A tyrosine on a loop of the bacterial SOUL heme-binding protein, the target here, touches both chains of the starting antibody Fv. Two phenylalanines follow it, and a nearby helix presents two more alongside two arginines.

Target sequence: MKLFLIYFFSLALSINIMAQSYESQPYKVLEKKDKIEIRYYPRSAKVKTSSEYGSNNNFRKLFRYISGNNTENEKIAMTTPVYMSIDKKTMEFVLPNKYVKDSLILPKGDQVESYFSDPVHIASIRYSGYSNYKTELQHTNTLLESLNNLNIKTKGNPYVLVYNGPYKFFNRRNEIHIEIQYE

Starting Fv: VH: QVQLVQSGAEVKKPGASVKVSCKASGYTFTDSYINWVRQATGQGLEWMGWMSPAFGKTGYAQKFQGRVTMTRNTSISTAYMELSSLRSEDTAVYYCARINVSEPMDWFAAMDVWGQGTTVTVSS VL: QSVLTQPPSVSAAPGQKVTISCSGSSSNVFSGFEYWYQQLPGTAPKLLIYSDFLRASGIPDRFSGSKSGTSATLGITGLQTGDEADYYCGTRPESNPFMHVFGGGTKLTVL

Computed backbone of the complex, before any changes:
């Protein structure tokens, strides 16, 4: 009875952990102005891939890596958000924050690349609903107009961040991110 | 523990309608999608459509558009599929199946729990 | 309209390995997520594999899935007489993730 209760508590704790929100990439909000946030993102461990075959194929390759297709044969918990380039040819996963202090877990083969991202300042605009070309363009333009009005210079290309898979059609969280020069 | 229990067999004449029920238990009904799939005797699986219990939204396979209506009653955790203008080729076993949708795991959601099936016979 | 093609039947002896293939009629059907279902005689289908390689809860590791190009494969090792069933592959189109498409099914006979 007591040994069974101990195993039951262990299982219940595991279930409770799985019932909680998955870990999200950490950041600090520096400013919030109207529709946008200015954020600081510390160093993160990430895995990325590119392909001309669409976002599901990229997702599959990254998910195989976190499911144990890596040099450590380690299962790595999935986090949010998932990063996608506007043309959908590039996708990135963020590894749990605990991996930032470890040696980089290398992939098997060359379908994906693991790496550490540099700390960065980001301008972010949040929107709901399904993300598609039209809504992504709309919110990217709004973000860039706001940054121009604030005299904030951008760097590189915008990214789409999704926090939900395709089956959730309510209470969705999407963001457009662009790196900025922040003083 | 998670279970979908369907209504009993039905015998119908051509031109009639049939309404099959699917009662969910052991989970939060509104945290899922209900799909309907049919299988004629000796045939493969045929997807008919989906319904969201939370919002009552639906999507139907083109073949059934105009003849099928998928609904629910959330107070009793029950989904329904109604097929009208029945023909002999609608004779089949009709299944309900859920897709459990949890953030972010819904990227991989499949039909993980199925009802026992409801035989509908359309005879002239 | 894309169609998933499976062999209509396969057979093998107890203890052996068998594979069941599933291919799309065009590469655009296989958007990256494939499913495998087992249907024992007289029963509802049961999920075996999702995302082409992940086993559903309670499925033994002698069931495995893989994908190469436009073809997905279900592997069953250590065949048992209880594995005699119909096996269906499925996919969801990238253009409509709520839609499901099934293959025609493969009857496995364990001789």

All structures are predicted, and the binding outcomes are computed from them, not measured. Numbering is sequential along each chain. Binder residues are marked VH or VL, and unmarked residues belong to the target.

## Variant 1

VH Tyr33→Trp/VH Asp106→Pro/VL Gly32→Asn replaces a tyrosine contacting Tyr167 and Phe169, an aspartate grazing Gly165–Tyr167 and a glycine grazing Arg60. The predicted interaction loses much of its strength against the parent sequence, here the starting Fv. No reliable pose emerges to show which substitution is responsible.

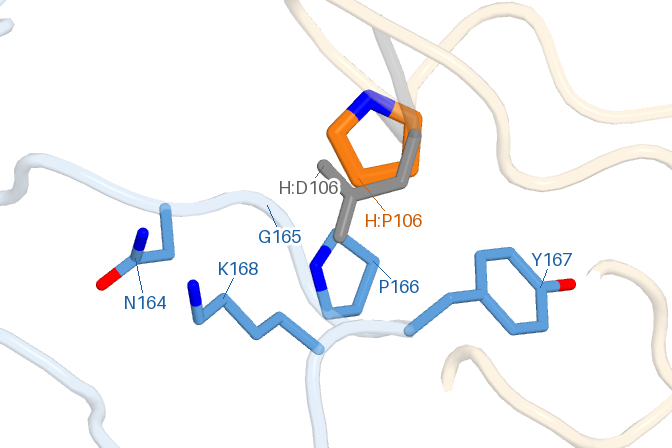
VH Asp106→Pro beside Asn164–Lys168, with the old side chain gray, the new one orange and target residues blue. Dashes in these pictures mark polar contacts in a single prediction; the discussion ignores those that don't recur across predictions.

## Variant 2

VH Phe55→Leu/VL Gly32→Val/VL Asp52→Glu/VL Phe53→Arg alters, respectively, packing against Phe169 and Phe170, a marginal Arg60 contact, the Arg60 salt bridge and packing against Arg64. When these substitutions are introduced, predicted binding is greatly weakened. The complex cannot be modelled with confidence, although an arginine facing the arginine-bearing helix may be repelled.

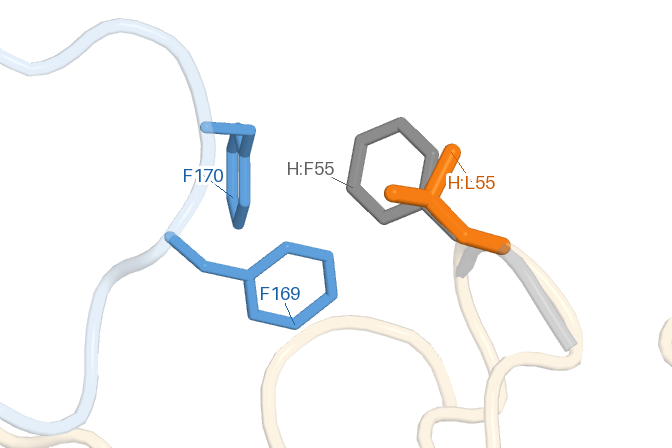
VH Phe55→Leu near Phe169 and Phe170, with the variant laid onto the parent pose.

## Variant 3

VH Tyr33→Trp/VL Phe30→Arg/VL Arg92→Ile replaces two residues that hydrogen-bond to and rest against Tyr167, plus a phenylalanine without a steady contact. With these changes, the complex is expected to be more stable, and the variant becomes the parent sequence.

VH Trp33 keeps the Tyr167 backbone bond and the Phe169 contact, while VL Ile92 only brushes Tyr167. The pose shifts, and VH Glu103, VH Pro104 and VH Asp106 gain hydrogen bonds to Tyr22. This anchoring of CDR-H3 may explain the gain, which cannot be assigned to one substitution.

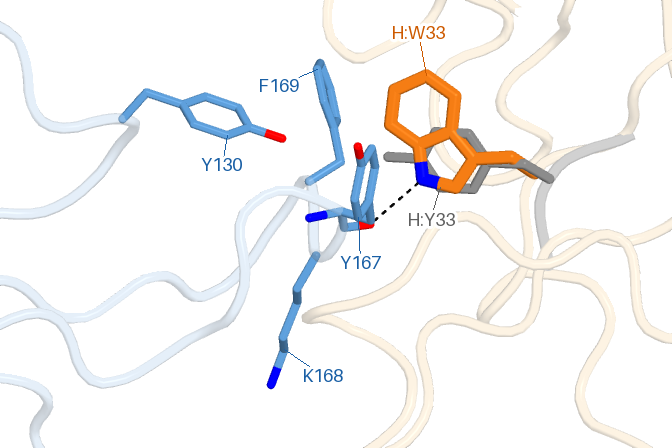
VH Tyr33→Trp with Tyr130, Tyr167, Lys168 and Phe169.

## Variant 4

VH Asp106→His/VH Phe108→Val/VL Asp52→Trp affects, in turn, hydrogen bonds to Tyr22, Gly165 and Tyr167, packing against Phe59 and Phe63, and the Arg60 salt bridge. Versus the parent sequence, this variant is predicted to be a far weaker binder. It has no dependable pose, plausibly because it gives up both an aromatic ring and a complementary charge at the helix.

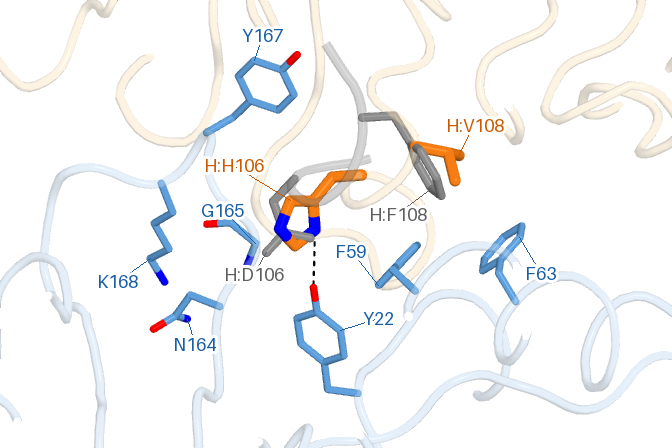
VH Asp106→His/VH Phe108→Val near Tyr22, Phe59, Phe63, Gly165 and Tyr167.

## Variant 5

VH Phe55→Glu/VL Phe33→Lys/VL Phe53→Leu removes three rings: one on Phe169 and Phe170, one on Asn56, Phe59 and Arg60, and one on Arg64 and Ser67. The predicted outcome is a large loss of affinity.

VH Glu55 stays against both phenylalanines, VL Lys33 merely skims Asn56 and Tyr167, and VL Leu53 moves to Arg60. Three hydrogen bonds to Tyr22 disappear. The new charges probably suit these aromatic surroundings poorly.

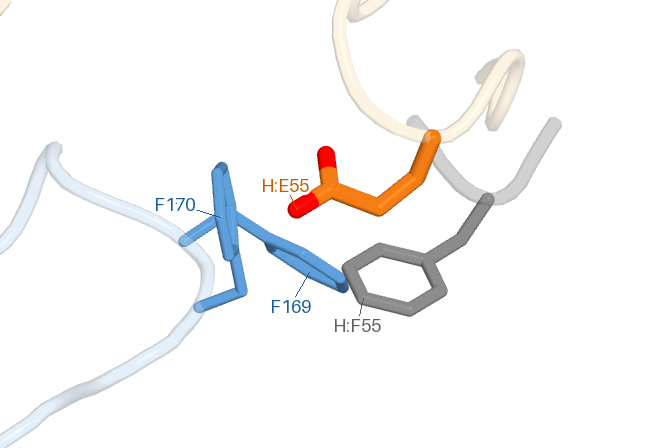
VH Phe55→Glu beside Phe169 and Phe170.

## Variant 6

VH Trp107→Asn replaces an indole that hydrogen-bonds to Tyr22 and lies among Phe59, Met78, Val82, Val162 and Asn164–Pro166. Its computed effect on binding is unfavorable. Asparagine retains only the Phe59 contact, suggesting that it is too small and polar for this largely hydrophobic pocket.

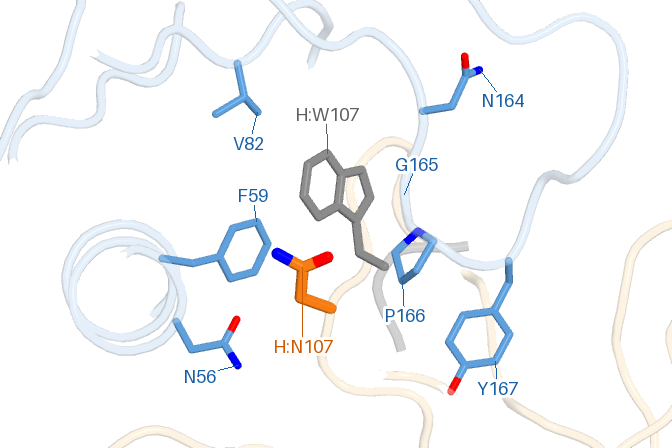
VH Trp107→Asn among Phe59, Val82 and Asn164–Tyr167.

## Variant 7

VL Phe53→Tyr adds a hydroxyl to the CDR-L2 ring lying against Arg64 and Ser67. The modelled interaction keeps about the strength of the parent sequence, and the substitution is not carried forward. Tyrosine packs against Arg60 and Arg64 and hydrogen-bonds to their backbones, but VH Pro104 loses its hold on Tyr22, so the changes may cancel.

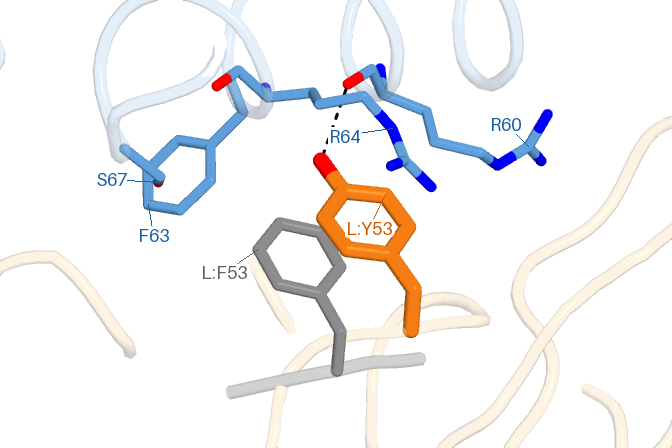
VL Phe53→Tyr alongside Arg60, Phe63, Arg64 and Ser67.

## Variant 8

VH Ala109→Tyr enlarges a small CDR-H3 residue that touches Tyr167. When it enters the parent sequence, predicted binding is sharply weakened. The new ring still meets Tyr167, but VH Glu103, VH Asp106 and VH Trp107 lose their hydrogen bonds to Tyr22. The extra bulk probably displaces the binder's loop.

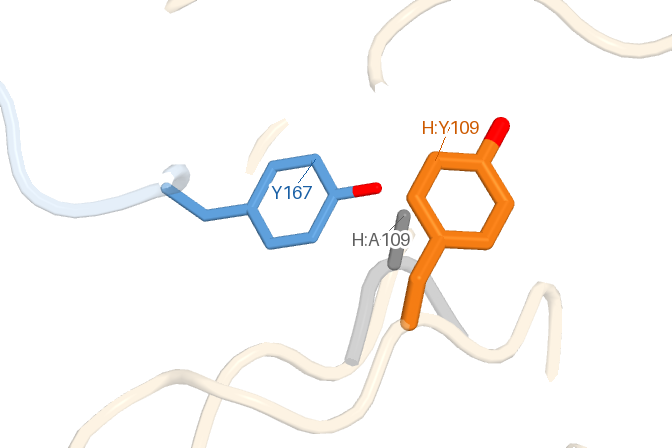
VH Ala109→Tyr next to Tyr167.

## Variant 9

VH Phe55→Asn/VL Phe33→Tyr/VL Phe53→Met/VL Ile92→Phe changes the ring on Phe169 and Phe170, two rings on the helix, and a residue at the edge of Tyr167. Assuming the binder acquires all four, the complex is expected to be less stable.

VH Asn55 makes no lasting contact, and VH Lys57 leaves Phe169. VL Tyr33 and VL Phe92 behave like their predecessors, while VL Met53 moves to Phe63. Uncovering Phe169 and Phe170 is a plausible contributor.

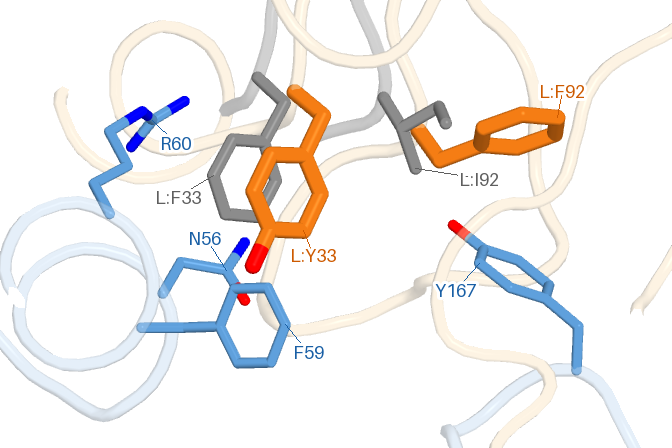
VL Phe33→Tyr/VL Ile92→Phe with Asn56, Phe59, Arg60 and Tyr167.

## Variant 10

VH Asp106→Leu replaces the charged residue hydrogen-bonded to Tyr22 and the backbones of Gly165 and Tyr167. Versus the parent sequence, the variant is predicted to be the stronger binder, and it is carried forward.

The pose shifts, placing leucine against Phe63. VH Pro104 and VH Met105 form backbone hydrogen bonds with Gly165 and Tyr22, respectively, and VH Trp33 trades its Tyr167 hydrogen bond for packing. Nonpolar contact with the helix and the reseated loop apparently outweigh the lost bonds.

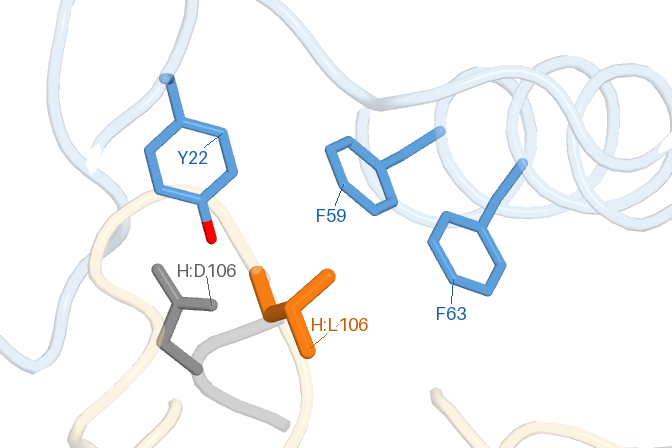
VH Asp106→Leu near Tyr22, Phe59 and Phe63, with the old binder laid onto the new pose.

## Variant 11

VH Ser52→Val/VH Ala54→Glu/VH Ile99→Val/VL Asn96→Ser changes a serine that grazes Phe169 and three residues without steady target contacts. The predicted outcome is a gain of affinity, and all four join the parent sequence. Only VH Val52 engages the target, packing against Phe169. Better coverage of that ring may help, but the substitution is not tested alone.

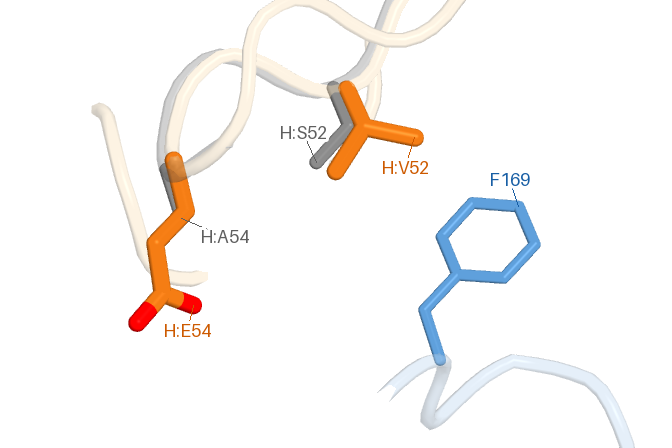
VH Ser52→Val/VH Ala54→Glu near Phe169.

## Variant 12

VH Pro53→Val/VH Ser102→Asp/VH Leu106→Pro replaces two residues lacking steady contacts and the leucine now resting on Phe59 and Phe63. The computed effect on binding is unfavorable. VH Pro106 only skims Gly165 and Pro166, VH Asp102 hardly reaches Tyr22, and two hydrogen bonds to Tyr22 are lost. Lost helix packing and a more constrained backbone could both contribute.

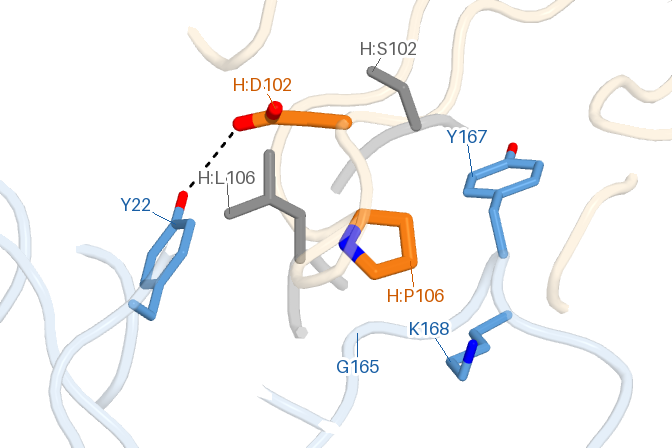
VH Leu106→Pro/VH Ser102→Asp near Tyr22, Gly165, Tyr167 and Lys168, with the old binder laid onto the new pose.

## Variant 13

VH Phe55→Val/VH Met105→Val/VH Ala109→Tyr/VL Arg30→Leu replaces a methionine spanning Tyr22, Met78, Thr80, Tyr163 and Asn164, along with residues touching Phe170, Tyr167 and Tyr53. The predicted interaction loses a great deal of strength against the parent sequence.

Both valines and the tyrosine still contact the target, but VH Val105 misses Tyr22 and VL Leu30 misses Tyr53. VH Ala109→Tyr is a likely contributor, given its effect alone in variant 8.

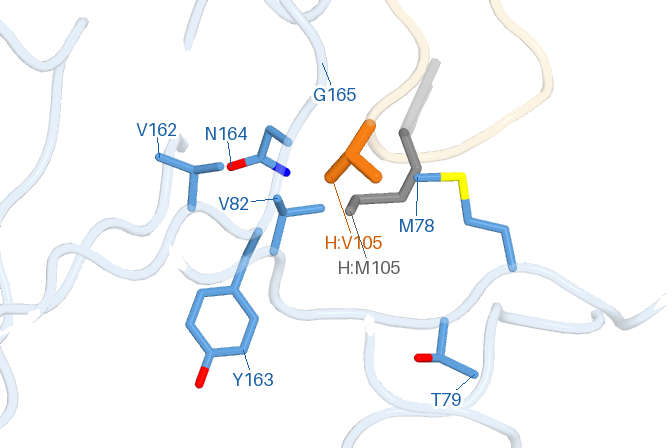
VH Met105→Val among Met78, Val82, Tyr163 and Asn164.

## Variant 14

VH Pro104→Glu/VH Met105→Tyr/VL Gly32→Ser/VL Met99→Val changes two CDR-H3 residues packed against Tyr22, a glycine grazing Asn56 and a methionine with no steady contact. With these substitutions, predicted binding is severely weakened, and the parent sequence stays. No trustworthy pose is available, so contacts cannot explain the loss.

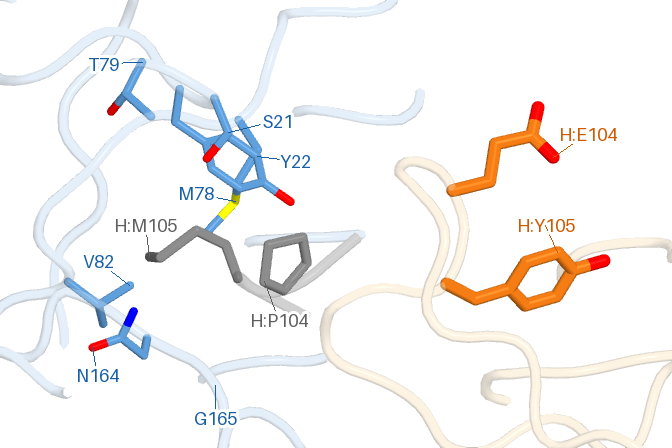
VH Pro104→Glu/VH Met105→Tyr near Tyr22, Met78, Asn164 and Gly165, with the variant laid onto the parent pose.

## Design preferences

Variant 11 is the best design, combining its own substitutions with those of variants 3 and 10. It has a confidently modelled interface and is predicted to bind far better than the starting Fv.

Final sequence: VH: QVQLVQSGAEVKKPGASVKVSCKASGYTFTDSWINWVRQATGQGLEWMGWMVPEFGKTGYAQKFQGRVTMTRNTSISTAYMELSSLRSEDTAVYYCARVNVSEPMLWFAAMDVWGQGTTVTVSS VL: QSVLTQPPSVSAAPGQKVTISCSGSSSNVRSGFEYWYQQLPGTAPKLLIYSDFLRASGIPDRFSGSKSGTSATLGITGLQTGDEADYYCGTIPESSPFMHVFGGGTKLTVL

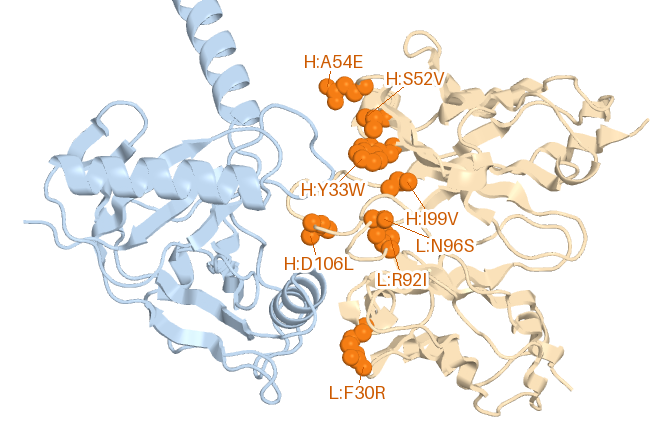
The final complex, with the target pale blue, the binder pale orange and side chains that differ from the start as orange spheres.

The predictions favor a hydrophobic CDR-H3. Single substitutions support leucine at VH 106 against Phe59 and Phe63, tryptophan at VH 107 in the adjoining pocket, and a small residue at VH 109 beside Tyr167. VL 53 accepts phenylalanine or tyrosine.

Combined substitutions give less certain support to VH Pro104 and VH Met105 at Tyr22, and to nonpolar coverage of Phe169 and Phe170 by VH Trp33, VH Val52 and VH Phe55. At the helix, they suggest keeping rings at VH 108 and VL 33, and the salt bridge from VL Asp52 to Arg60.

The predictions disfavor bulk at VH 109 and a small polar residue at VH 107. More tentatively, they argue against proline at VH 106, charges in place of interface rings, and any side chain in place of VL Gly32.